Scientist: The target is a DUF5666 domain-containing protein from unclassified Gemmatimonadota, possibly just one domain of it: MRYLPRAAALAAILVTPALTSAPVQPSTYTYRGTVHTVQPRAGSLELITGVGFALRLVQMRAVAATRIEKAGVAIALADLKPGDVVRADCRRTTMGLVADRIIEIDGTAAR

The starting nanobody, numbered sequentially along its chain, is: EVQLVESGGGLVQAGGSLRLSCVASGITVGDAWLAWYRQPPGNERDWVATIYRGAILYADSVKGRFTVSRDNAKNTLYLQMNSLEPEDTATYYCWDYSRKIWGQGTLVTVSS

Structure prediction before any mutation:
């Protein structure tokens, strides 16, 4: 067994690189839109967002950790219907948008 | 009061064409947010196409083969289906996003 040189102290400092890991976007992406399509088996959801004639499609995934609520009650992705108005709090990953939370909101008003 | 009635389904050979109609009452097709969906036997309803204001959107599986149009005078939404494949076999439904109303559906069977 060899005595650790002064470089061993530098290796202990290198243990901190986890604090400088690549910039991870927090759940900073909030989308308010109307459910366009839902694919429960694929765990995917697409929203139409935008104003007037400037429509955007926003594709996202719902995973096991995704919280989905309607009227304060937890629901499954399959219980979202096309036409439901929702707010989705998402994070961007290398594999696209992943929803952390999807809340159905009052859908009585058209966009 | 609001009603959507699909028609035009039938049996067709692979490679053939078919035009579906969705006749609306209680709404104006030209102002409505409408879609075509399809439900293959034993499967969930799959989105096919959407018309909303000046935009028409298509599922990748039908893009280039299916065309949505409307005739405001007949208050009717159309789905022209060309180059039909056996996987297009389904019951086709018209959907109103705002009112969350389905039509009764029309069956399309594509044989090899």
């Amino acid at each position: 067994m060899r005595y650790l040189p002064r470089a061993a102290a530098l290796a202990a400092i290198l243990v901190t690189p986890a604090l400088t890991s690549a910039p991870v976007q927090p759940s900073t992406y909030t989308y308010r839109g109307t459910v366009h399509t839902v694919q429960p088996r694929a765990g995917s959801l697409e929203l139409i967002t935008g104003v007037g004639f400037a429509l955007r499609l926003v594709q996202m995934r719902a995973v096991a950790a995704t919280r989905i609520e309607k009227a304060g009650v937890a629901i499954a992705l399959a219980d979202l219907k096309p036409g439901d108005v929702v707010r989705a709090d998402c994070r961007r990953t290398t594999m696209g948008l992943v929803a952390d939370r999807i809340i159905e909101i009052d859908g009585t008003a058209a966009r | 009061e609001v009603q959507l009635v699909e028609s035009g389904g039938g049996l067709v050979q692979a490679g053939g064409s078919l035009r579906l109609s969705c006749v609306a009452s209680g709404i104006t097709v030209g102002d409505a947010w409408l879609a075509w969906y399809r439900q293959p036997p034993g499967n969930e309803r799959d989105w096919v196409a959407t018309i909303y204001r000046g935009a028409i959107l298509y599922a990748d599986s039908v893009k280039g083969r299916f065309t949505v149009s409307r005739d405001n005078a007949k208050n009717t939404l159309y789905l022209q289906m060309n180059s039909l494949e056996p996987e297009d076999t389904a019951t086709y439904y018209c959907w109103d996003y705002s009112r969350k109303i389905w039509g009764q559906g029309t069956l399309v069977t594509v044989s090899s």

Colleague: The structures and their effects on binding are all computed estimates, untested by experiment.

Scientist: The first trial changes the binder's Y52 to proline. Does Y52P increase binding, decrease it or leave it unchanged?

Colleague: Predicted binding decreases sharply. Y52, in CDR2, rests against L55 in a target loop, and the variant has no reliable docking position. Proline removes the aromatic surface and constrains the backbone, either of which could matter. The starting design remains the incumbent, our best so far.

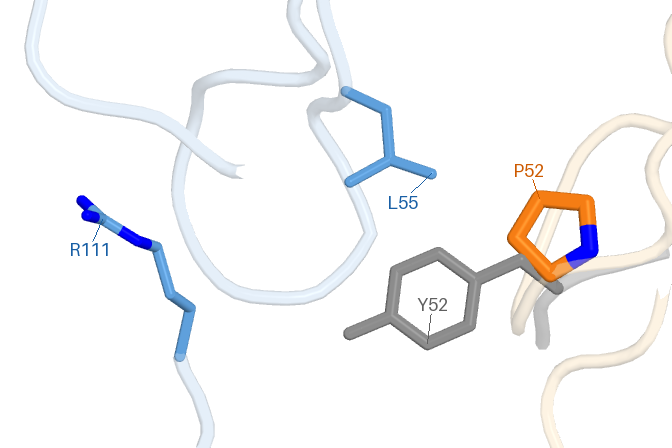
Y52P laid onto the earlier pose near target L55 and R111, with the old side chain gray, the new one orange and target residues blue. Here and below, any dashes link polar atoms that lie close in one sampled model; the text goes by what most predictions agree on, which may be fewer bonds.

Scientist: Imagine a binder differing from the incumbent only by Y97N. How does its affinity compare?

Colleague: Its predicted affinity is much lower. Y97, in CDR3, hydrogen-bonds to the backbone of target H36 and lies against H36, P82 and G83. The variant's placement is uncertain, but asparagine is probably too short and polar to replace that ring.

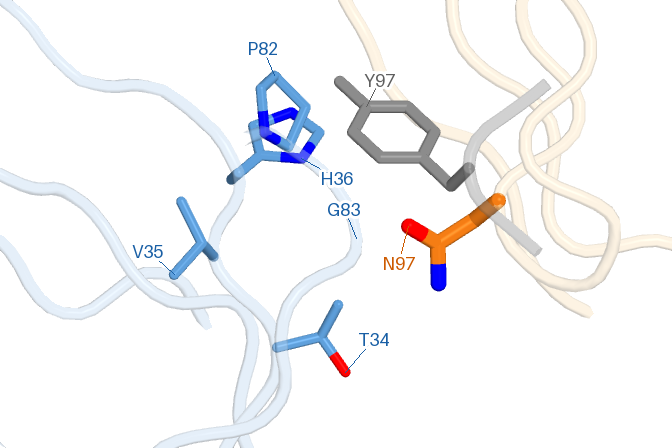
Y97N beside target H36, P82 and G83.

Scientist: What would you anticipate from W33S together with Y97W?

Colleague: A decline in predicted binding, with no dependable pose. W33, in CDR1, covers T34 and I48 on the target's strands, which serine could hardly do. Tryptophan at 97 stays aromatic but may be too bulky. Either change could be responsible.

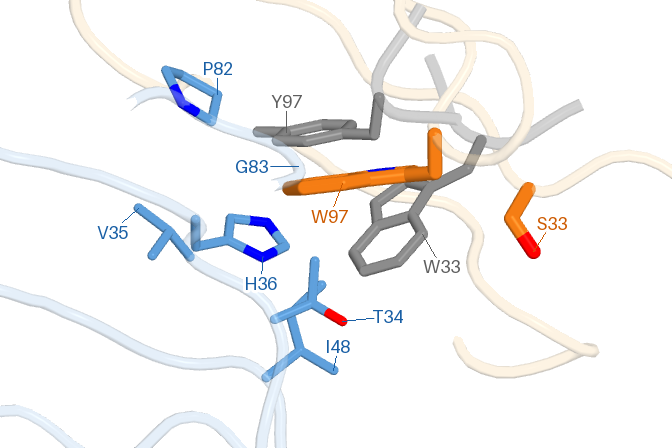
W33S and Y97W near target T34, H36, I48 and P82.

Scientist: Is binding lower or higher after L57D?

Colleague: Far lower, by prediction. The binder's L57, in CDR2, meets the target's own L57 in a hydrophobic contact. The variant finds no clear position, plausibly because burying a carboxylate against leucine is costly.

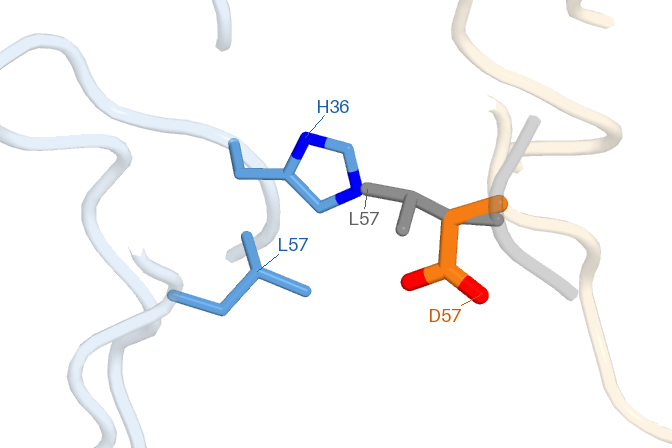
Binder L57D near target H36 and L57.

Scientist: Could T50N weaken the interaction?

Colleague: Yes, it is predicted to weaken it greatly. T50, in CDR2, both touches target H36 and hydrogen-bonds to it. Asparagine can form hydrogen bonds too, but no convincing complex emerges, so threonine's compact shape and hydroxyl position may matter.

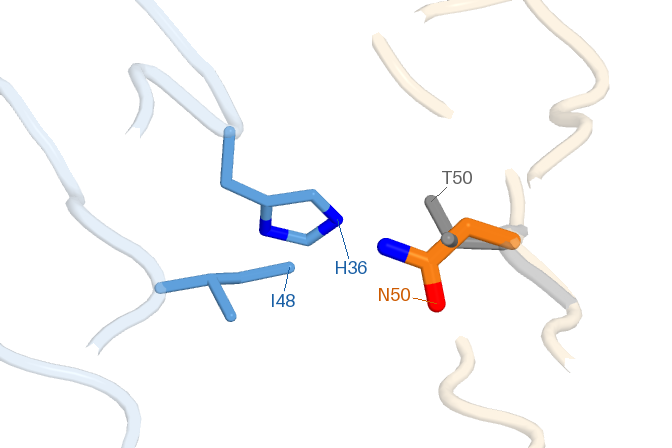
T50N laid onto the earlier pose, near target H36 and I48.

Scientist: What's the verdict on W33Y with K100R?

Colleague: Strongly unfavorable in the predictions. W33 sits against target T34 and I48, while K100, in CDR3, lies along G83 and forms a salt bridge with D84. These changes preserve an aromatic ring and a positive charge, yet the pose becomes uncertain. This trial cannot separate their effects.

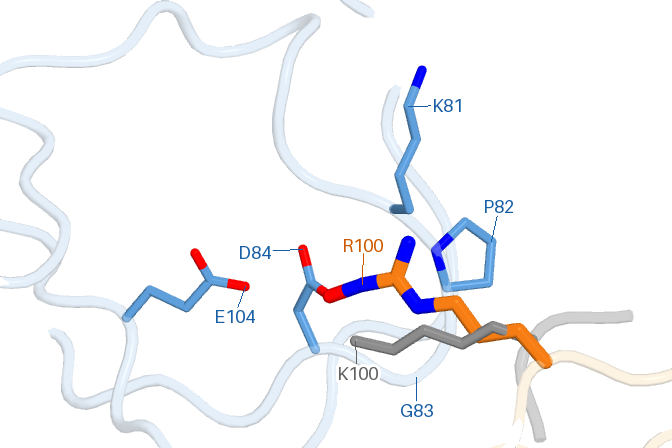
K100R near target P82, G83 and D84.

Scientist: How would you classify K100R alone?

Colleague: As a large decrease in predicted binding, again without a trustworthy pose. It could therefore account for the previous result by itself. Charge alone seems insufficient beside target D84, and arginine's broad, flat tip may fit less well than lysine's small amino group.

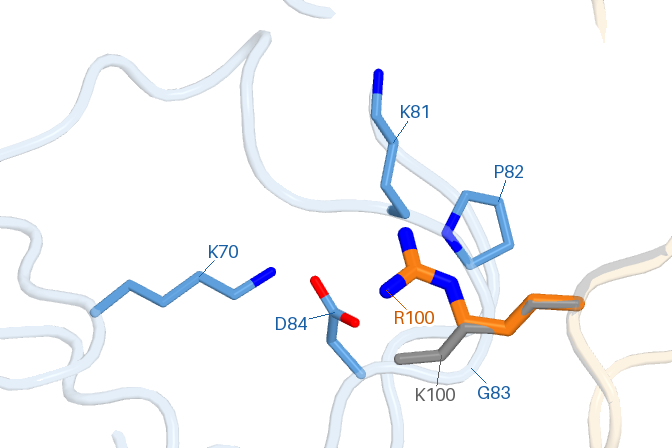
K100R laid onto the earlier pose, near target G83 and D84.

Scientist: Picture the incumbent with T50L, Y52Q, L57I and K100I. How does affinity compare?

Colleague: It is predicted to be much lower, and the docking is unresolved. Leucine cannot supply T50's hydrogen bond to target H36, nor isoleucine K100's salt bridge to D84. The side chains facing target L55 and L57 also change, so no single cause stands out.

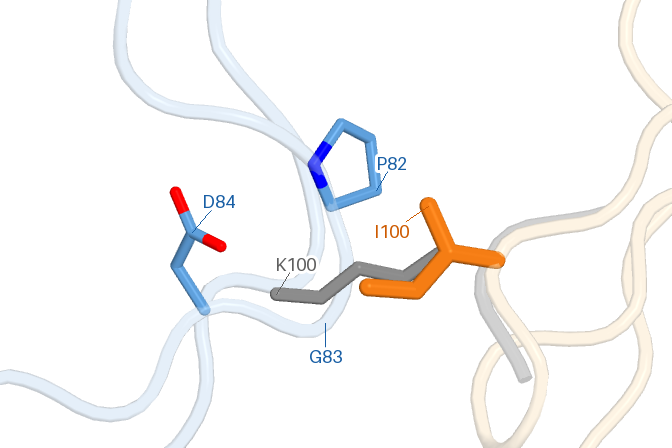
K100I laid onto the earlier pose, near target P82, G83 and D84.

Scientist: What do you expect from T50P?

Colleague: A steep decline in modeled binding, with no settled placement. Proline lacks the hydroxyl that threonine offers target H36, and it may also distort the binder's backbone. The incumbent stays.

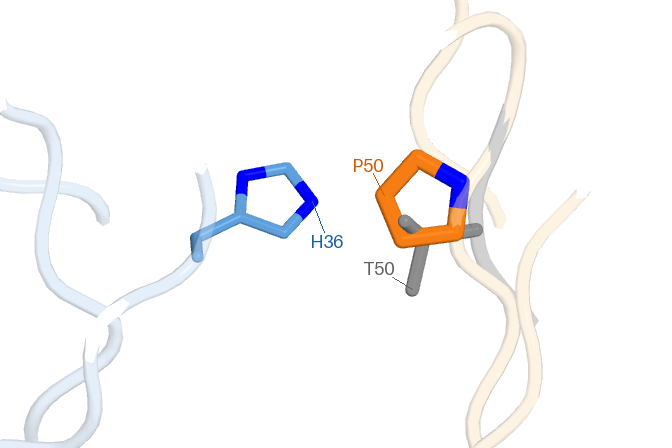
T50P laid onto the earlier pose, beside target H36.

Scientist: Is binding lower or higher with W33F, Y52F, L57V and Y97I?

Colleague: Much lower, according to the prediction. All four replacements are hydrophobic, but they trim side chains that meet target I48, L55, L57 and the patch around H36. Position 97 also loses its ring. The combined trimming may loosen the fit, though without a reliable pose that is a guess.

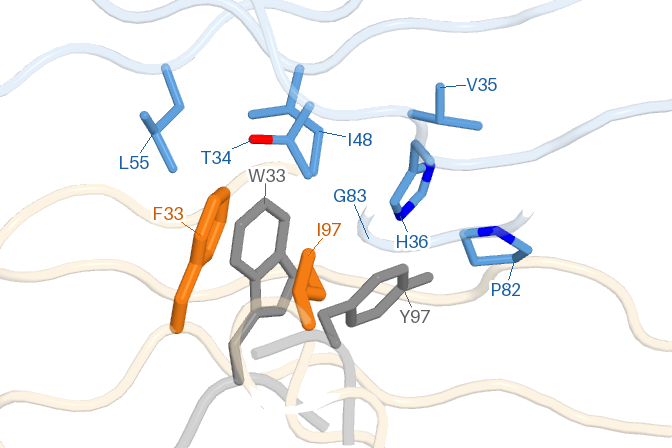
Y97I and W33F near target T34, H36, I48 and P82.

Scientist: Could Y97F weaken the interaction?

Colleague: Unlikely; it is predicted to strengthen it, and this becomes the incumbent. Phenylalanine gives up the hydrogen bond to the backbone of target H36 but still lies against H36, P82 and G83, suggesting that the ring matters more than the hydroxyl.

Elsewhere, the binder's framework E44 trades its salt bridge with target R41 for backbone hydrogen bonds to R41 and A42 and contact with Q39. Binder T50 and Y52 lose their packing against target H36 and L55, respectively. These mixed shifts don't clearly explain the gain.

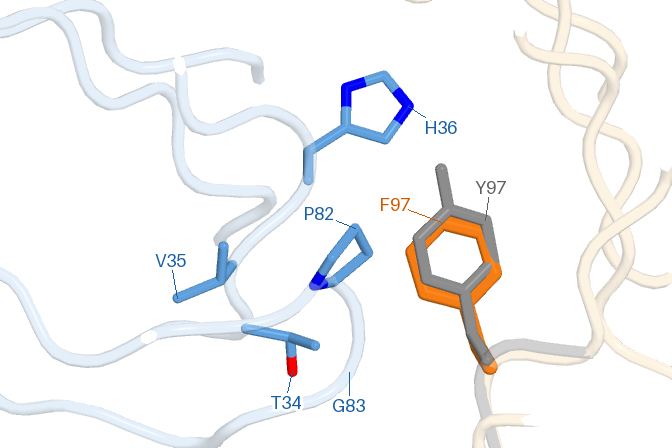
Y97F beside target H36, P82 and G83.

Scientist: What's the verdict on D31T, W33F, A55L and F97Y together?

Colleague: Favorable, with stronger predicted binding, so all four carry forward. Binder A55, in CDR2, only grazes target L55, whereas leucine reaches both I48 and L55, plausibly filling out a hydrophobic patch. F33 keeps tryptophan's contacts with target T34 and I48, and Y97 restores the backbone hydrogen bond to H36. Position 31, in CDR1, has no lasting contact either way.

The pose also shifts. Binder T50 and Y52 regain their packing and R53 meets target L55, while framework Y37 loses its hold on the target's H36 backbone and P82, and E44 leaves Q39. No one change can take the credit.

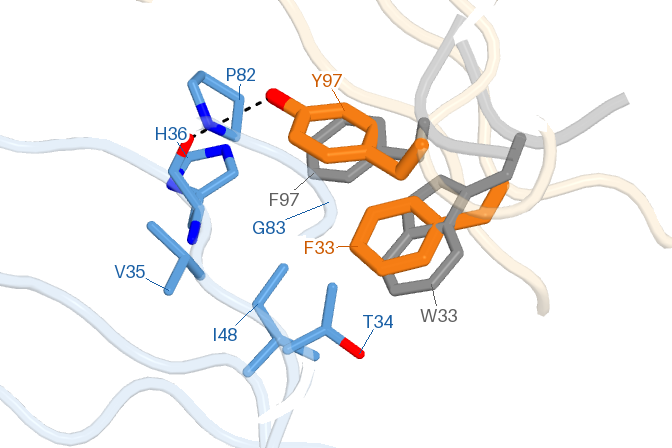
F97Y and W33F near target T34, H36, I48 and P82.

Scientist: How would you classify T31D, L55A, Y97F and S98R?

Colleague: As a large decrease in predicted binding. Alanine at 55 still touches target L55 but loses I48, and binder R53 loses target L55. F97 keeps its ring contacts without the hydrogen bond. Positions 31 and 98 make no steady contact before or after.

Thinner hydrophobic packing may contribute, but D31, A55 and F97 all occur in the previous incumbent. Their pairing with F33, or the new arginine in CDR3, could also matter.

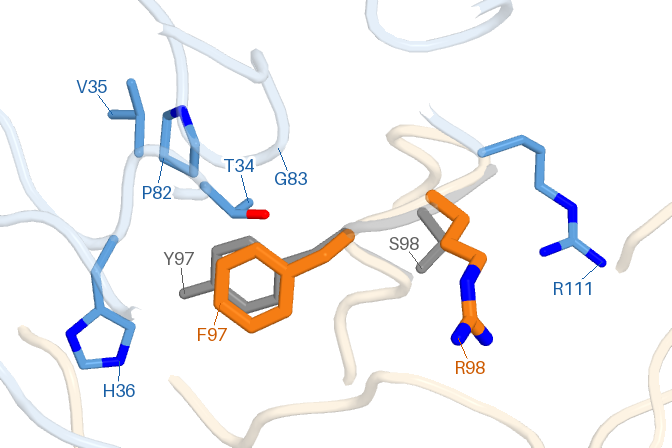
Y97F and S98R near target H36, P82, G83 and R111.

Scientist: Imagine the incumbent with just L57T and K100V. How does its affinity compare?

Colleague: Predicted affinity is far lower, with no credible pose. Binder L57 now only brushes target H36, I48 and L57, while K100 still pairs with D84. Valine cannot form that salt bridge, making it a likely cause, though the smaller, more polar threonine may contribute.

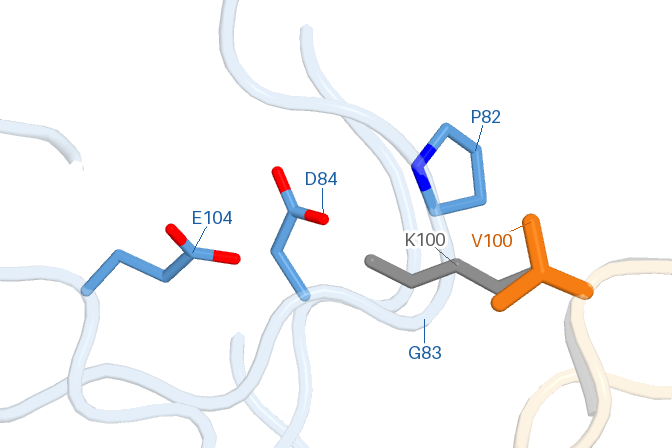
K100V laid onto the earlier pose, near target G83 and D84.

Scientist: What would you anticipate from T50S, R53N, L57I and Y97N?

Colleague: A large predicted decline, and the placement is uncertain. R53, in CDR2, hydrogen-bonds to the backbone of target G52 and lies along G52, F53 and L55, a stretch asparagine may not span. The changes at 50 and 57 are subtler. Y97N, which removes the ring beside target H36, is already damaging alone in the starting design and might suffice here.

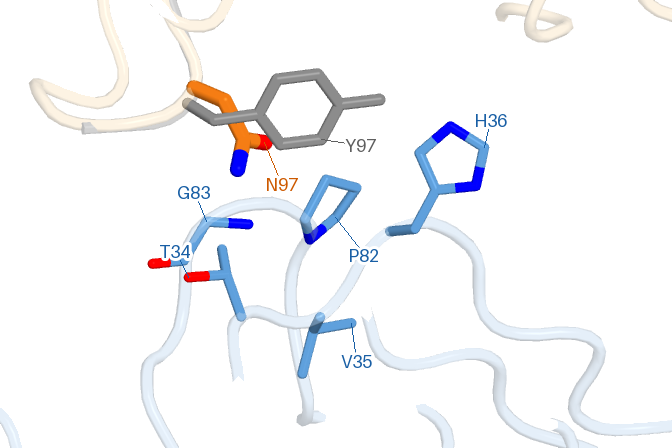
Y97N laid onto the earlier pose, near target H36, P82 and G83.

Scientist: Is binding lower or higher after G54P and L55F?

Colleague: Much lower in the model, which cannot dock the variant reliably. Binder G54 just skims target F53, but replacing flexible glycine with proline could reshape CDR2. Phenylalanine might also crowd the space that leucine occupies against target I48 and L55.

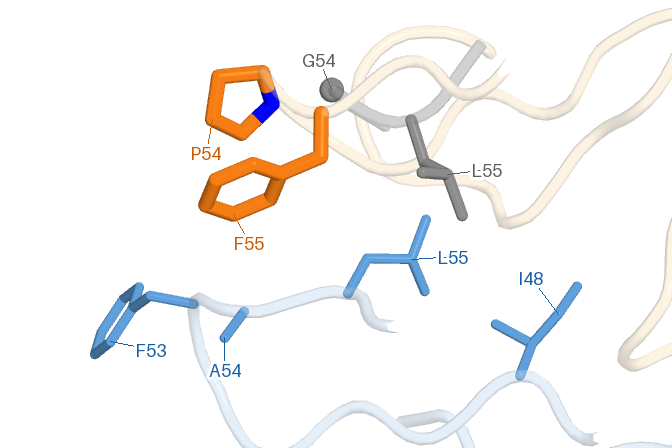
Binder L55F and G54P near target I48, F53 and L55.

Scientist: Could Y52W, R53N, L57Y and Y97S weaken the interaction?

Colleague: Yes, severely, according to the prediction, which gives no firm pose. Larger rings now occupy the positions facing target L55 and L57, while shorter side chains replace those reaching the G52 loop and the H36 patch. Crowding and lost contact are both possible.

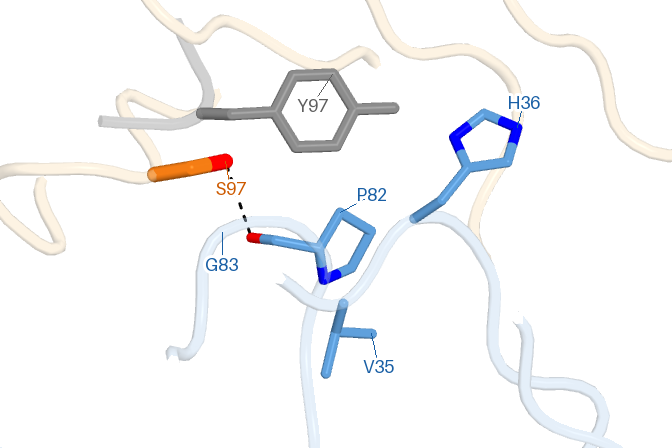
Y97S near target H36, P82 and G83.

Scientist: What's the verdict on F33I, T50I, Y52L and L55V?

Colleague: Very unfavorable for predicted binding, with the complex poorly defined. The binder loses the rings facing target T34, I48 and L55, shortens its own L55, and gives up the hydroxyl facing target H36. Hydrophobic character alone seems not to replace shape and hydrogen bonding.

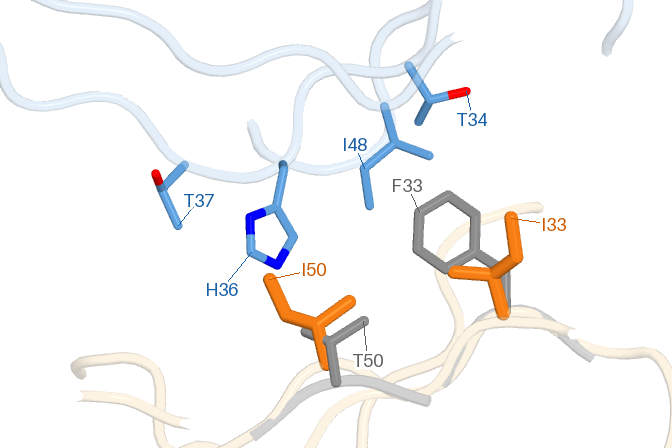
F33I and T50I laid onto the earlier pose, near target T34, H36 and I48.

Scientist: How would you classify G30S with R53E?

Colleague: As an increase in predicted binding, so both join the incumbent. Position 30, in CDR1, has no steady target contact with either residue. E53 keeps contact with target L55 but drops arginine's contacts with G52 and F53, including the backbone hydrogen bond.

Meanwhile, binder Y37 regains its hydrogen bond to the backbone of target H36, and Y97 adds contact with T34. Better seating on that strand may outweigh the lost loop contacts, but neither change is tested alone.

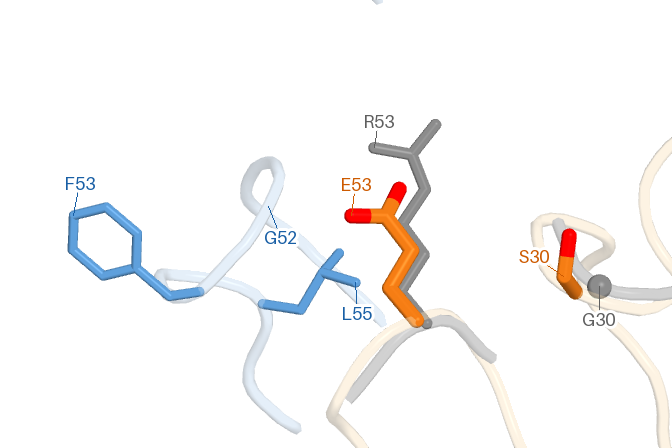
R53E and G30S, with target G52, F53 and L55.

Scientist: Which design is best overall?

Colleague: That one, carrying G30S, D31T, W33F, R53E and A55L, with tyrosine back at 97. It is predicted to bind far better than the start, through a confidently modeled interface.

Its sequence is: EVQLVESGGGLVQAGGSLRLSCVASGITVSTAFLAWYRQPPGNERDWVATIYEGLILYADSVKGRFTVSRDNAKNTLYLQMNSLEPEDTATYYCWDYSRKIWGQGTLVTVSS

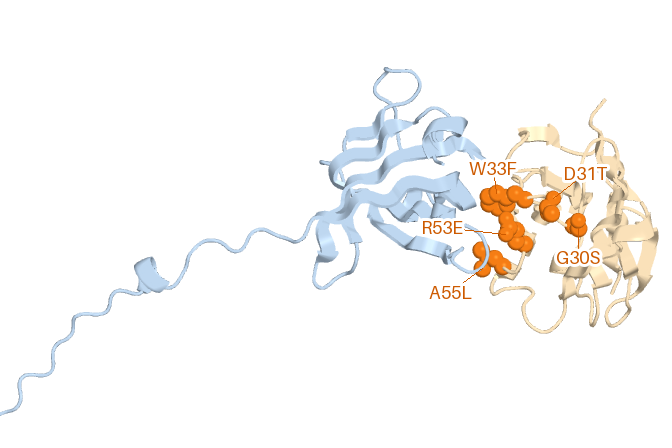
The final complex, with the target pale blue, the binder pale orange and side chains that differ from the start as orange spheres.

Scientist: So what does this target want from a binder?

Colleague: The predictions favor surrounding target H36 with hydrogen bonds, supplied by the binder's framework Y37 and W47, a compact threonine at 50, and Y97. Position 97 suits tyrosine or phenylalanine spanning target H36, P82 and G83, with binder W95 also against P82. Lysine is favored at 100 for the salt bridge to target D84.

The hydrophobic patch of target I48, L55 and L57 suits binder rings at 33 and 52 and leucines at 55 and 57, although F33 and L55 are supported only in combination with other changes. Arginine's loop contacts at 53 appear dispensable.

The predictions argue against proline at 50 or 52, asparagine at 50 or 97, aspartate at 57 and even arginine at 100. They also disfavor resizing several of these contact side chains at once.